# Mutating a minibinder against a Nevskia alpha/beta hydrolase

A phenylalanine on a loop of the target, an alpha/beta hydrolase from Nevskia, stood out at this site: every helix of the 81-residue starting minibinder touched it. All structures and binding effects described here were computed rather than measured.

Target sequence: MSPQPETIPETALRPGASSELSIAGPAGRLEALLTTPKQAPIGLCVVCHPHPLFGGTMANKVVWTLGNAALKAGCRVVRFNFRGVGRSAGLFDDTLGETDDALAVIEALRATAPELPLVIAGFSFGGHVALKAASRTACAALVTIAPPMGRYLKTAEPPAHPQVPWLAVHSADDDTVSYAETHAAMMSYDPPPEFIHYDDAGHFFHGRLGELQGQVQVFLERVLRPA

Starting binder: MDNYNEEDYTPEEKRLESKLQTLAEKAGFEVEKMSPEEAKELFRKLEEAIEELEEIGLAEKDPEVAGIIKRVQERMALYMQ

A model of the two together, with the target as the first chain:
Amino acid sequence: MSPQPETIPETALRPGASSELSIAGPAGRLEALLTTPKQAPIGLCVVCHPHPLFGGTMANKVVWTLGNAALKAGCRVVRFNFRGVGRSAGLFDDTLGETDDALAVIEALRATAPELPLVIAGFSFGGHVALKAASRTACAALVTIAPPMGRYLKTAEPPAHPQVPWLAVHSADDDTVSYAETHAAMMSYDPPPEFIHYDDAGHFFHGRLGELQGQVQVFLERVLRPA
Amino acid sequence: MDNYNEEDYTPEEKRLESKLQTLAEKAGFEVEKMSPEEAKELFRKLEEAIEELEEIGLAEKDPEVAGIIKRVQERMALYMQ
């Protein structure tokens, strides 16, 4: 008997709930964690994790930081594992299938509250996937942390501008994902994203995660609560 | 679901975790285009980083670190076949 993909149950939507879920993806089930704020949510957020092949999962500390920022801003938050990661089915597809995975998670979360604005966020590889997803589905805002751009632009056109508020964060000393290449790509968008740089936080923002969380939270509060 | 908080890390634990995560993320981006010589050198660095983290006990303290180590080792074995 094939396992049936799980729809998001009402118990997961209870105030303050934190629930392990299985969400139907295009390559099979996707392992996910849904966290619901204690107050009535004012938004929804999906968070995409770093590179899947060696160490990236939804448990990554930057992914956690993005999720916490969104939760404190009033979002119902889903973190999930891309295809081939953890308990998620399928095989690595170098952004193409992973973008389809993100879109499936987005639709599952949107179905829980279609009237709420939805935020797409991601770190590193997941930041690039988040940008691709935002160019292909309706969303209220995009948050990208240290996304690779230069490597993908060698063989593909840049993702379309999502035409939503967009925060990009990157450390100038990042020796994993080129700050210079990402910054140049970001500035080629019209309008460019709101861009915050760090001087010395590295790719993983160790020691700076509290500051990062605060900056993302402020952005999300601004976008989700227009006066 | 609590993860081990980096505020509980010593400076050396922070440094060694960062070293492993940086090398692992680079491996993800670069492994498909590496020569055999480049891959061998990167994997040697990954094994060294893993040994250092196991020696200081962080893998036993932090399930996220243990998970990263396991996945890195599994992926290196696949690429060395």

That phenylalanine was target F54. Binder helix 1 also placed E25 against target H51 and S124, and F29 among target F125, P148 and V177, while binder E17 and E64 formed salt bridges with target K61. Each variant was made from the running best and compared with it.

1. E25H, in helix 1, was predicted to bind far more weakly than the starting design. The glutamate had hydrogen-bonded to target S124 and the backbone of H51. Histidine still lay against target T176 and F204 but made neither bond, suggesting that a carboxylate suited this polar spot better than a bulkier ring. E25 stayed.

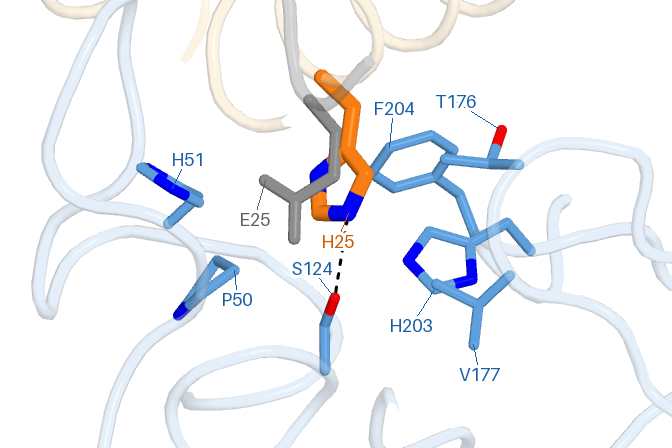
E25H is shown with the old side chain in gray, the new one in orange and target residues, including H51, S124 and F204, in blue. Only one of the repeated predictions is pictured each time, with dashes for its possible hydrogen bonds; only those that persist from model to model count as bonds in the text.

2. With K14L, in helix 1, predicted affinity rose, and the variant became the running best. The lysine had no stable target contact, and leucine only grazed target H206 and G207. Binder Y4 gained contact with target L209, and binder E6 traded a hydrogen bond to target H206 for one to the R208 backbone. The benefit may have come indirectly, through the seating of the binder's N-terminal loop.

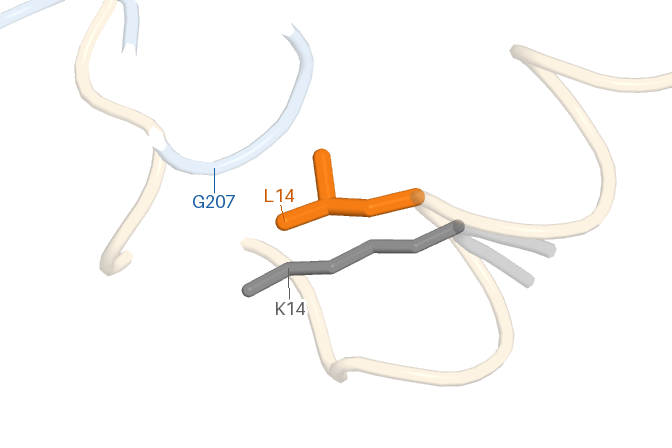
K14L is shown beside target G207.

3. Q21D in helix 1 and E54K in helix 2 together strengthened the modelled interaction, and both were carried forward. The shorter aspartate stayed against target F204 but hydrogen-bonded to H206 instead of N60. Binder F29 also exchanged target R151 for Y152 and L153. Binder position 54 had no lasting target contact before or after, which makes Q21D the likelier contributor, though neither mutation was tested alone.

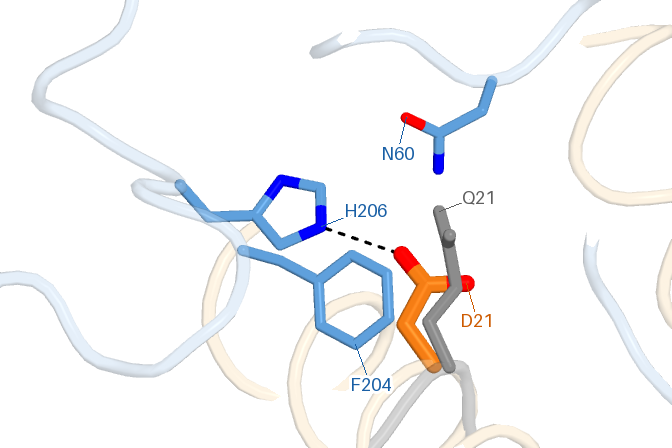
Q21D is shown with target N60, F204 and H206.

4. E6D, in the N-terminal loop, left predicted affinity about the same and was not kept. Glutamate had hydrogen-bonded to the backbone of target G207, R208 and L209, whereas aspartate bonded to that of L209 and G210. This target loop apparently accommodated a carboxylate at either reach.

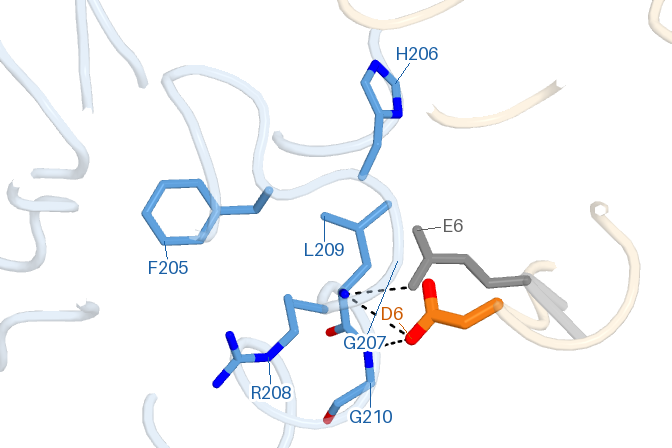
E6D is shown along the target stretch from F205 to G210.

5. K33W, in helix 1, ranked level with the running best, so K33 remained. The lysine's hydrogen bond to the backbone of target R151 disappeared, and tryptophan found no consistent partner. That bond was perhaps worth little, as is common where water can replace it.

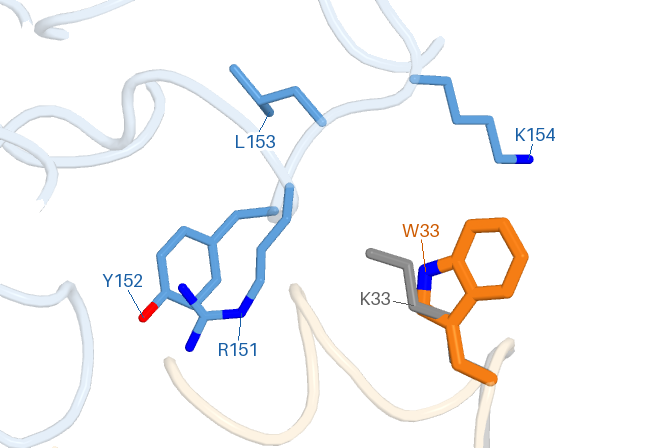
K33W is shown near target R151, Y152 and L153.

6. Pairing M1L at the N-terminus with E17R in helix 1 made no clear difference to the modelled interaction. Leucine lost the methionine's contact with target W64. Arginine stayed against target H206, but the salt bridges from binder positions 17 and 62 to target K61 were gone. Those charge pairs seemed dispensable in this combination. Neither mutation was retained.

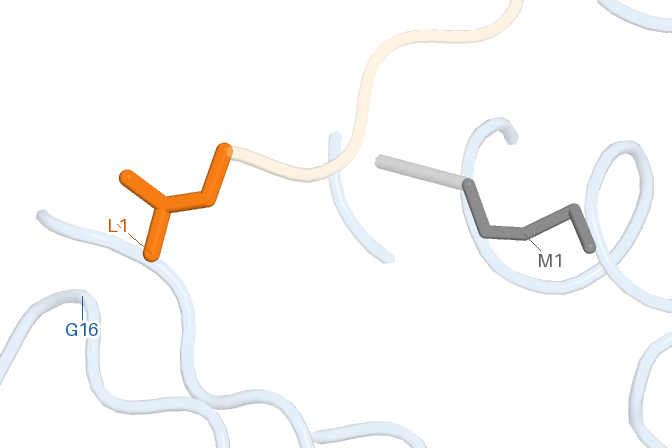
M1L is shown near target G16, with the old binder laid onto the new pose.

7. The variant carrying T10S in the N-terminal loop and I68V in helix 3 was predicted to bind more tightly and became the running best. Position 10 made no persistent target contact with either side chain, and valine, like isoleucine, only brushed target G55. Each mutation trimmed a side chain, but the contacts did not explain the gain.

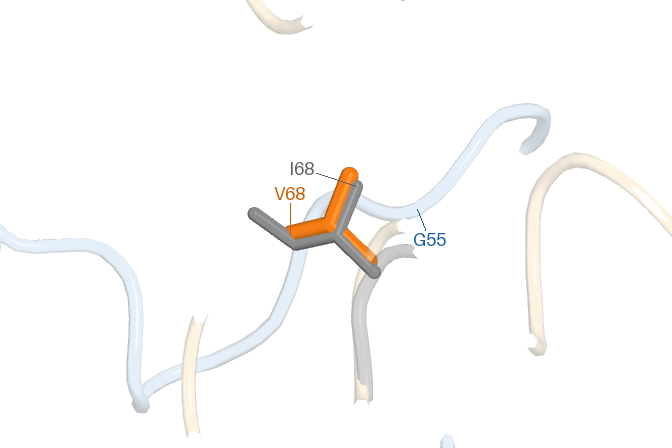
I68V is shown beside target G55.

8. Y4V, in the N-terminal loop, scored about level with the running best and was set aside. Valine kept the tyrosine's contacts with target K61 and W64 but did not reach L209. Binder E6 moved from the backbone of target R208 and L209 to K61 and H206. A smaller nonpolar group seemed sufficient, possibly helped by that rearrangement.

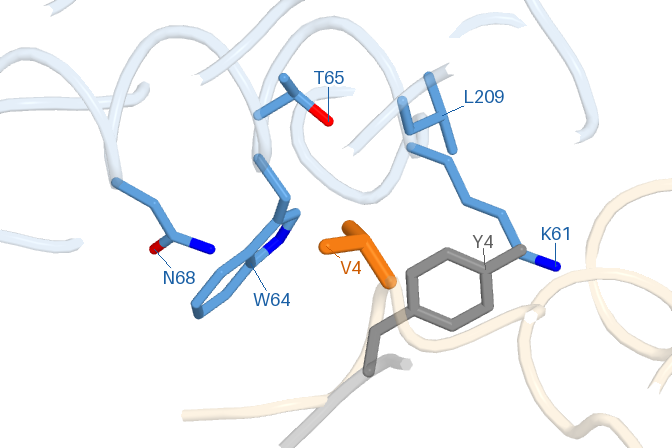
Y4V is shown with target K61, W64 and L209.

9. Predicted affinity fell when Y4W was combined with V72M in helix 3, and both were dropped. Tryptophan touched target K61, W64 and L209 as tyrosine had, and methionine touched target F54 as valine had. Either larger side chain might have fitted less comfortably, but the contacts gave no clear cause.

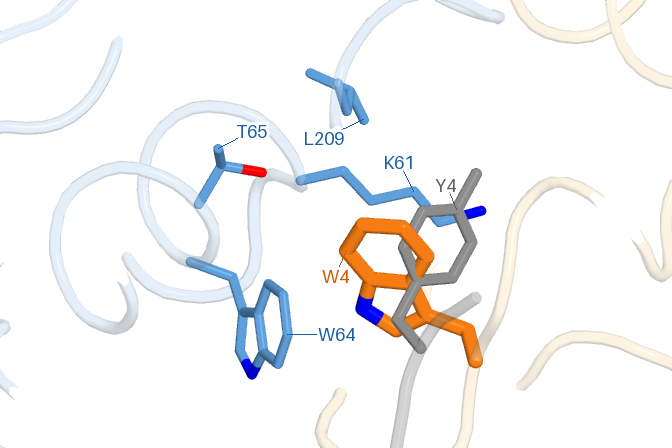
Y4W is shown with target K61, W64, T65 and L209.

10. E64V, in helix 3, left the modelled interaction essentially unchanged and was not adopted. Valine still touched target K61 but gave up the salt bridge and the contact with A59, while binder R71 shifted toward target P52 and F54. As in variant 6, a charge pair with target K61 appeared expendable.

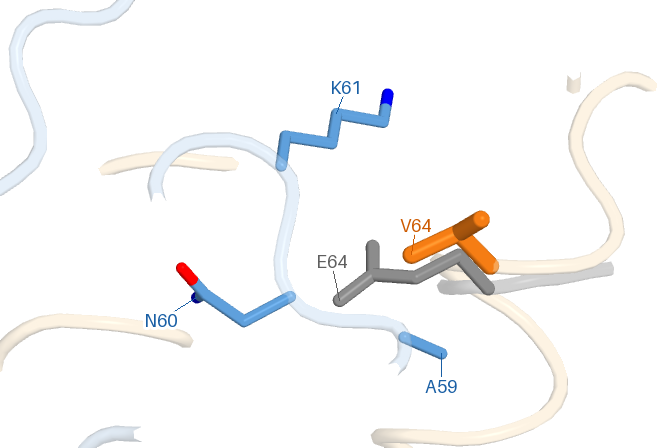
E64V is shown with target A59, N60 and K61.

11. Y4F with E64W ranked about the same as the running best, which stayed in place. Phenylalanine preserved the tyrosine's contacts, suggesting that the hydroxyl mattered little. The binder's new tryptophan lay against target A59, K61 and W64 without the glutamate's salt bridge, and binder V72 lost target F54. The added aromatic surface brought no net predicted benefit in this pair.

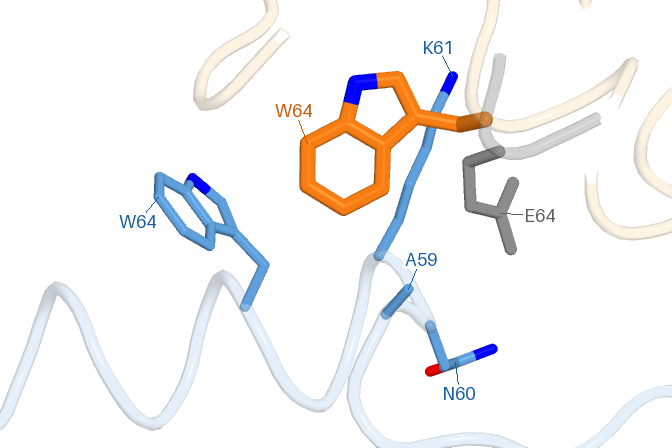
Binder mutation E64W is shown with target A59, K61 and W64.

12. D21E and F29R, both in helix 1, weakened the modelled interaction and were discarded. Glutamate kept the aspartate's contacts with target F204 and H206. Arginine touched target H51 and bonded to the T176 backbone, but lost the phenylalanine's packing against F125, P148, Y152, L153 and V177. Replacing a ring with a charge at this largely nonpolar pocket was the more plausible cause, although it was not isolated.

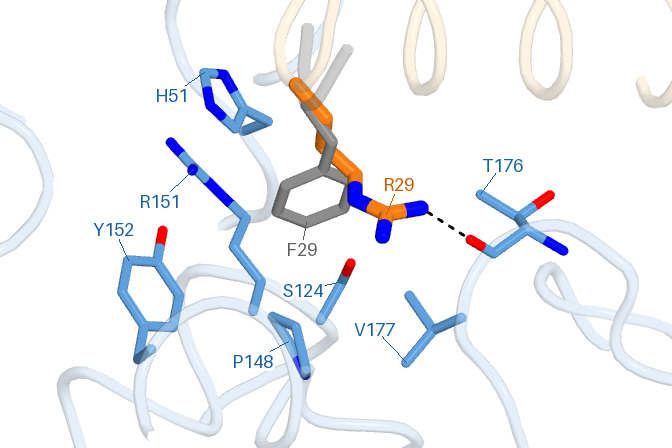
F29R is shown with target H51, P148, Y152, T176 and V177.

13. F29P, together with Y79F in helix 3, scored far below the running best, so neither was kept. Proline touched only target H51 and R151, leaving most of the pocket unfilled, and it also tends to distort helices. Binder position 79 lost its contact with target F54. Both mutations could have contributed.

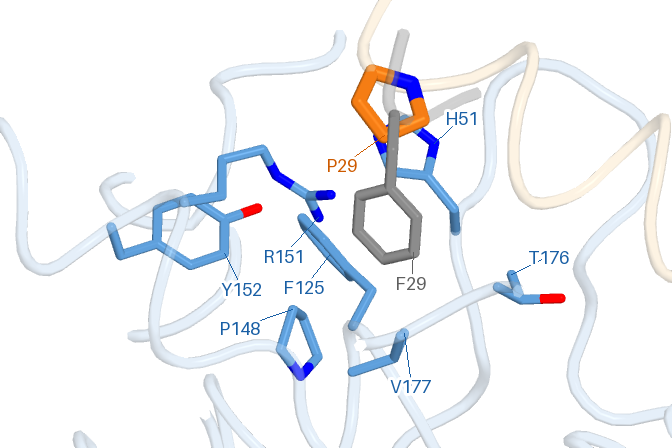
F29P is shown with target H51, F125, P148 and R151.

14. Predicted affinity held steady with F29Y, and F29 remained. Tyrosine kept all of the ring's pocket contacts and added hydrogen bonds to target S124 and the F125 backbone. A hydroxyl must shed water to enter a pocket, so the new bonds may only have repaid that cost.

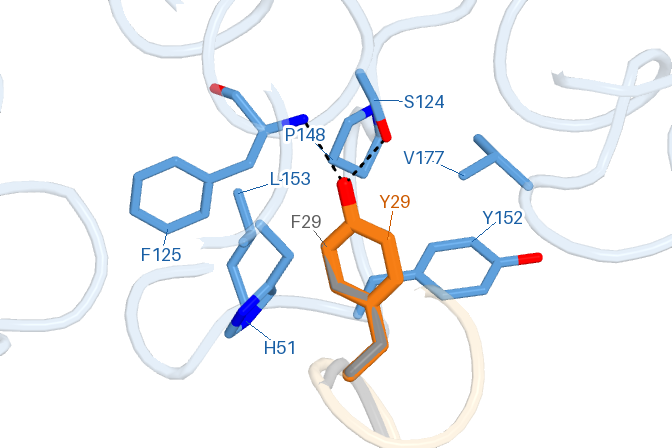
F29Y is shown with target S124, F125, P148 and Y152.

15. The combination of Y4Q and L14S was predicted to bind more weakly and was rejected. Glutamine lost target W64 and L209 and merely skimmed K61, while serine, like leucine, hardly met the target. Binder E6 lost its bonds to the backbone of target R208 and L209, but variant 8 had tolerated that. Reduced nonpolar character at position 4, 14 or both was a likelier explanation.

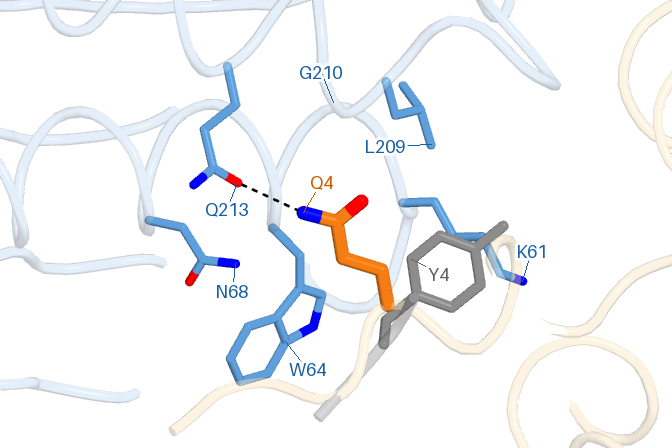
Y4Q is shown with target K61, W64 and L209.

16. With S18L in helix 1 and R71E in helix 3, predicted affinity fell sharply, and the running best stood. Leucine added target F204 to the serine's contact with H206, but binder E17 lost H206 and binder E6 lost bonds to the target backbone. Glutamate lacked the arginine's hydrogen bond to the backbone of target G55 and its contact with T57. A carboxylate cannot donate a hydrogen bond to a backbone carbonyl, so the charge reversal may have been costly, as may crowding at position 18.

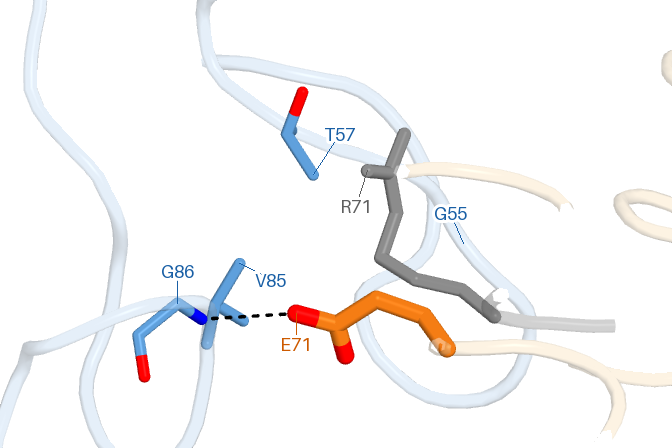
R71E is shown with target G55, T57 and V85.

17. G28N, in helix 1, ranked on a par with the running best and was not carried forward. Glycine had bonded to target H51 through its backbone. Asparagine lay against target H51 and F54 and hydrogen-bonded to both, but binder E25 lost its hold on target P50 and H51 while gaining a bond to H203. The neighbouring side chains may have competed for the same loop.

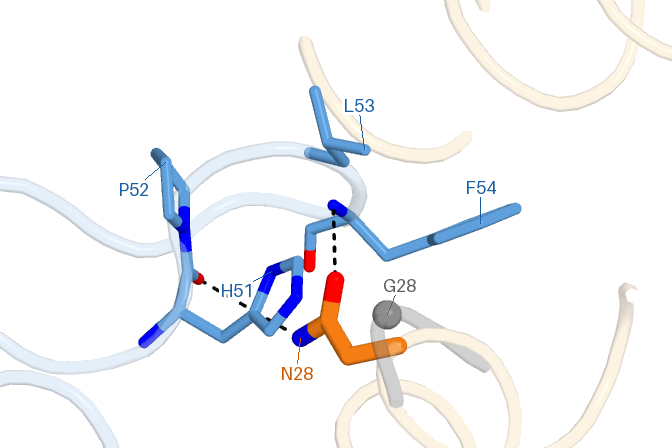
G28N is shown with target H51, P52, L53 and F54.

The best design overall was variant 7, which carried T10S, K14L, Q21D, E54K and I68V. It ranked far better than the starting binder, and its interface was predicted with confidence.

Final binder: MDNYNEEDYSPEELRLESKLDTLAEKAGFEVEKMSPEEAKELFRKLEEAIEELKEIGLAEKDPEVAGVIKRVQERMALYMQ

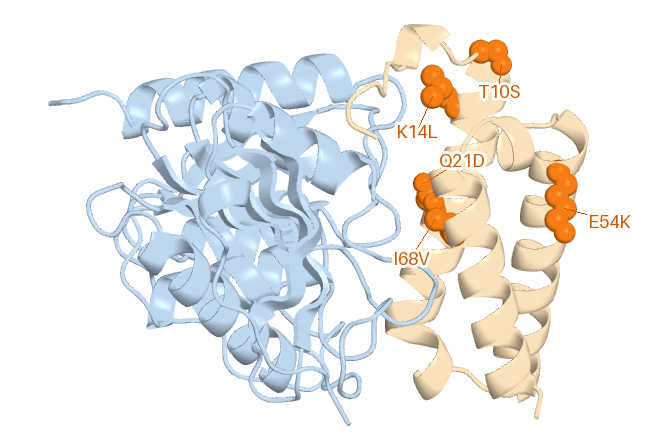
The final complex is shown with the target in pale blue, the binder in pale orange and the side chains that differ from the start as orange spheres.

The predictions favored a binder anchored through helix 1, with glutamate at position 25 facing target H51 and S124, and phenylalanine or tyrosine at 29 filling the pocket around target F125, P148 and V177. In the best design, binder D21 bonded to target H206, binder A24, A27, V31, F43, V72 and Y79 surrounded target F54, and binder R71 and R75 bonded to that loop's backbone. The predictions also favored leucine at binder position 14, and accepted either acid at 6 and tyrosine, phenylalanine or valine at 4.

Individual salt bridges to target K61 seemed dispensable, and extra hydrogen bonds at binder positions 28 and 29 brought no predicted gain. The clearest thing to avoid was histidine at binder position 25. On the less direct evidence of paired mutations, the predictions also disfavored arginine or proline at 29, polar replacements at 4 and 14, larger side chains at 4 and 72, and leucine at 18 combined with an acid at 71.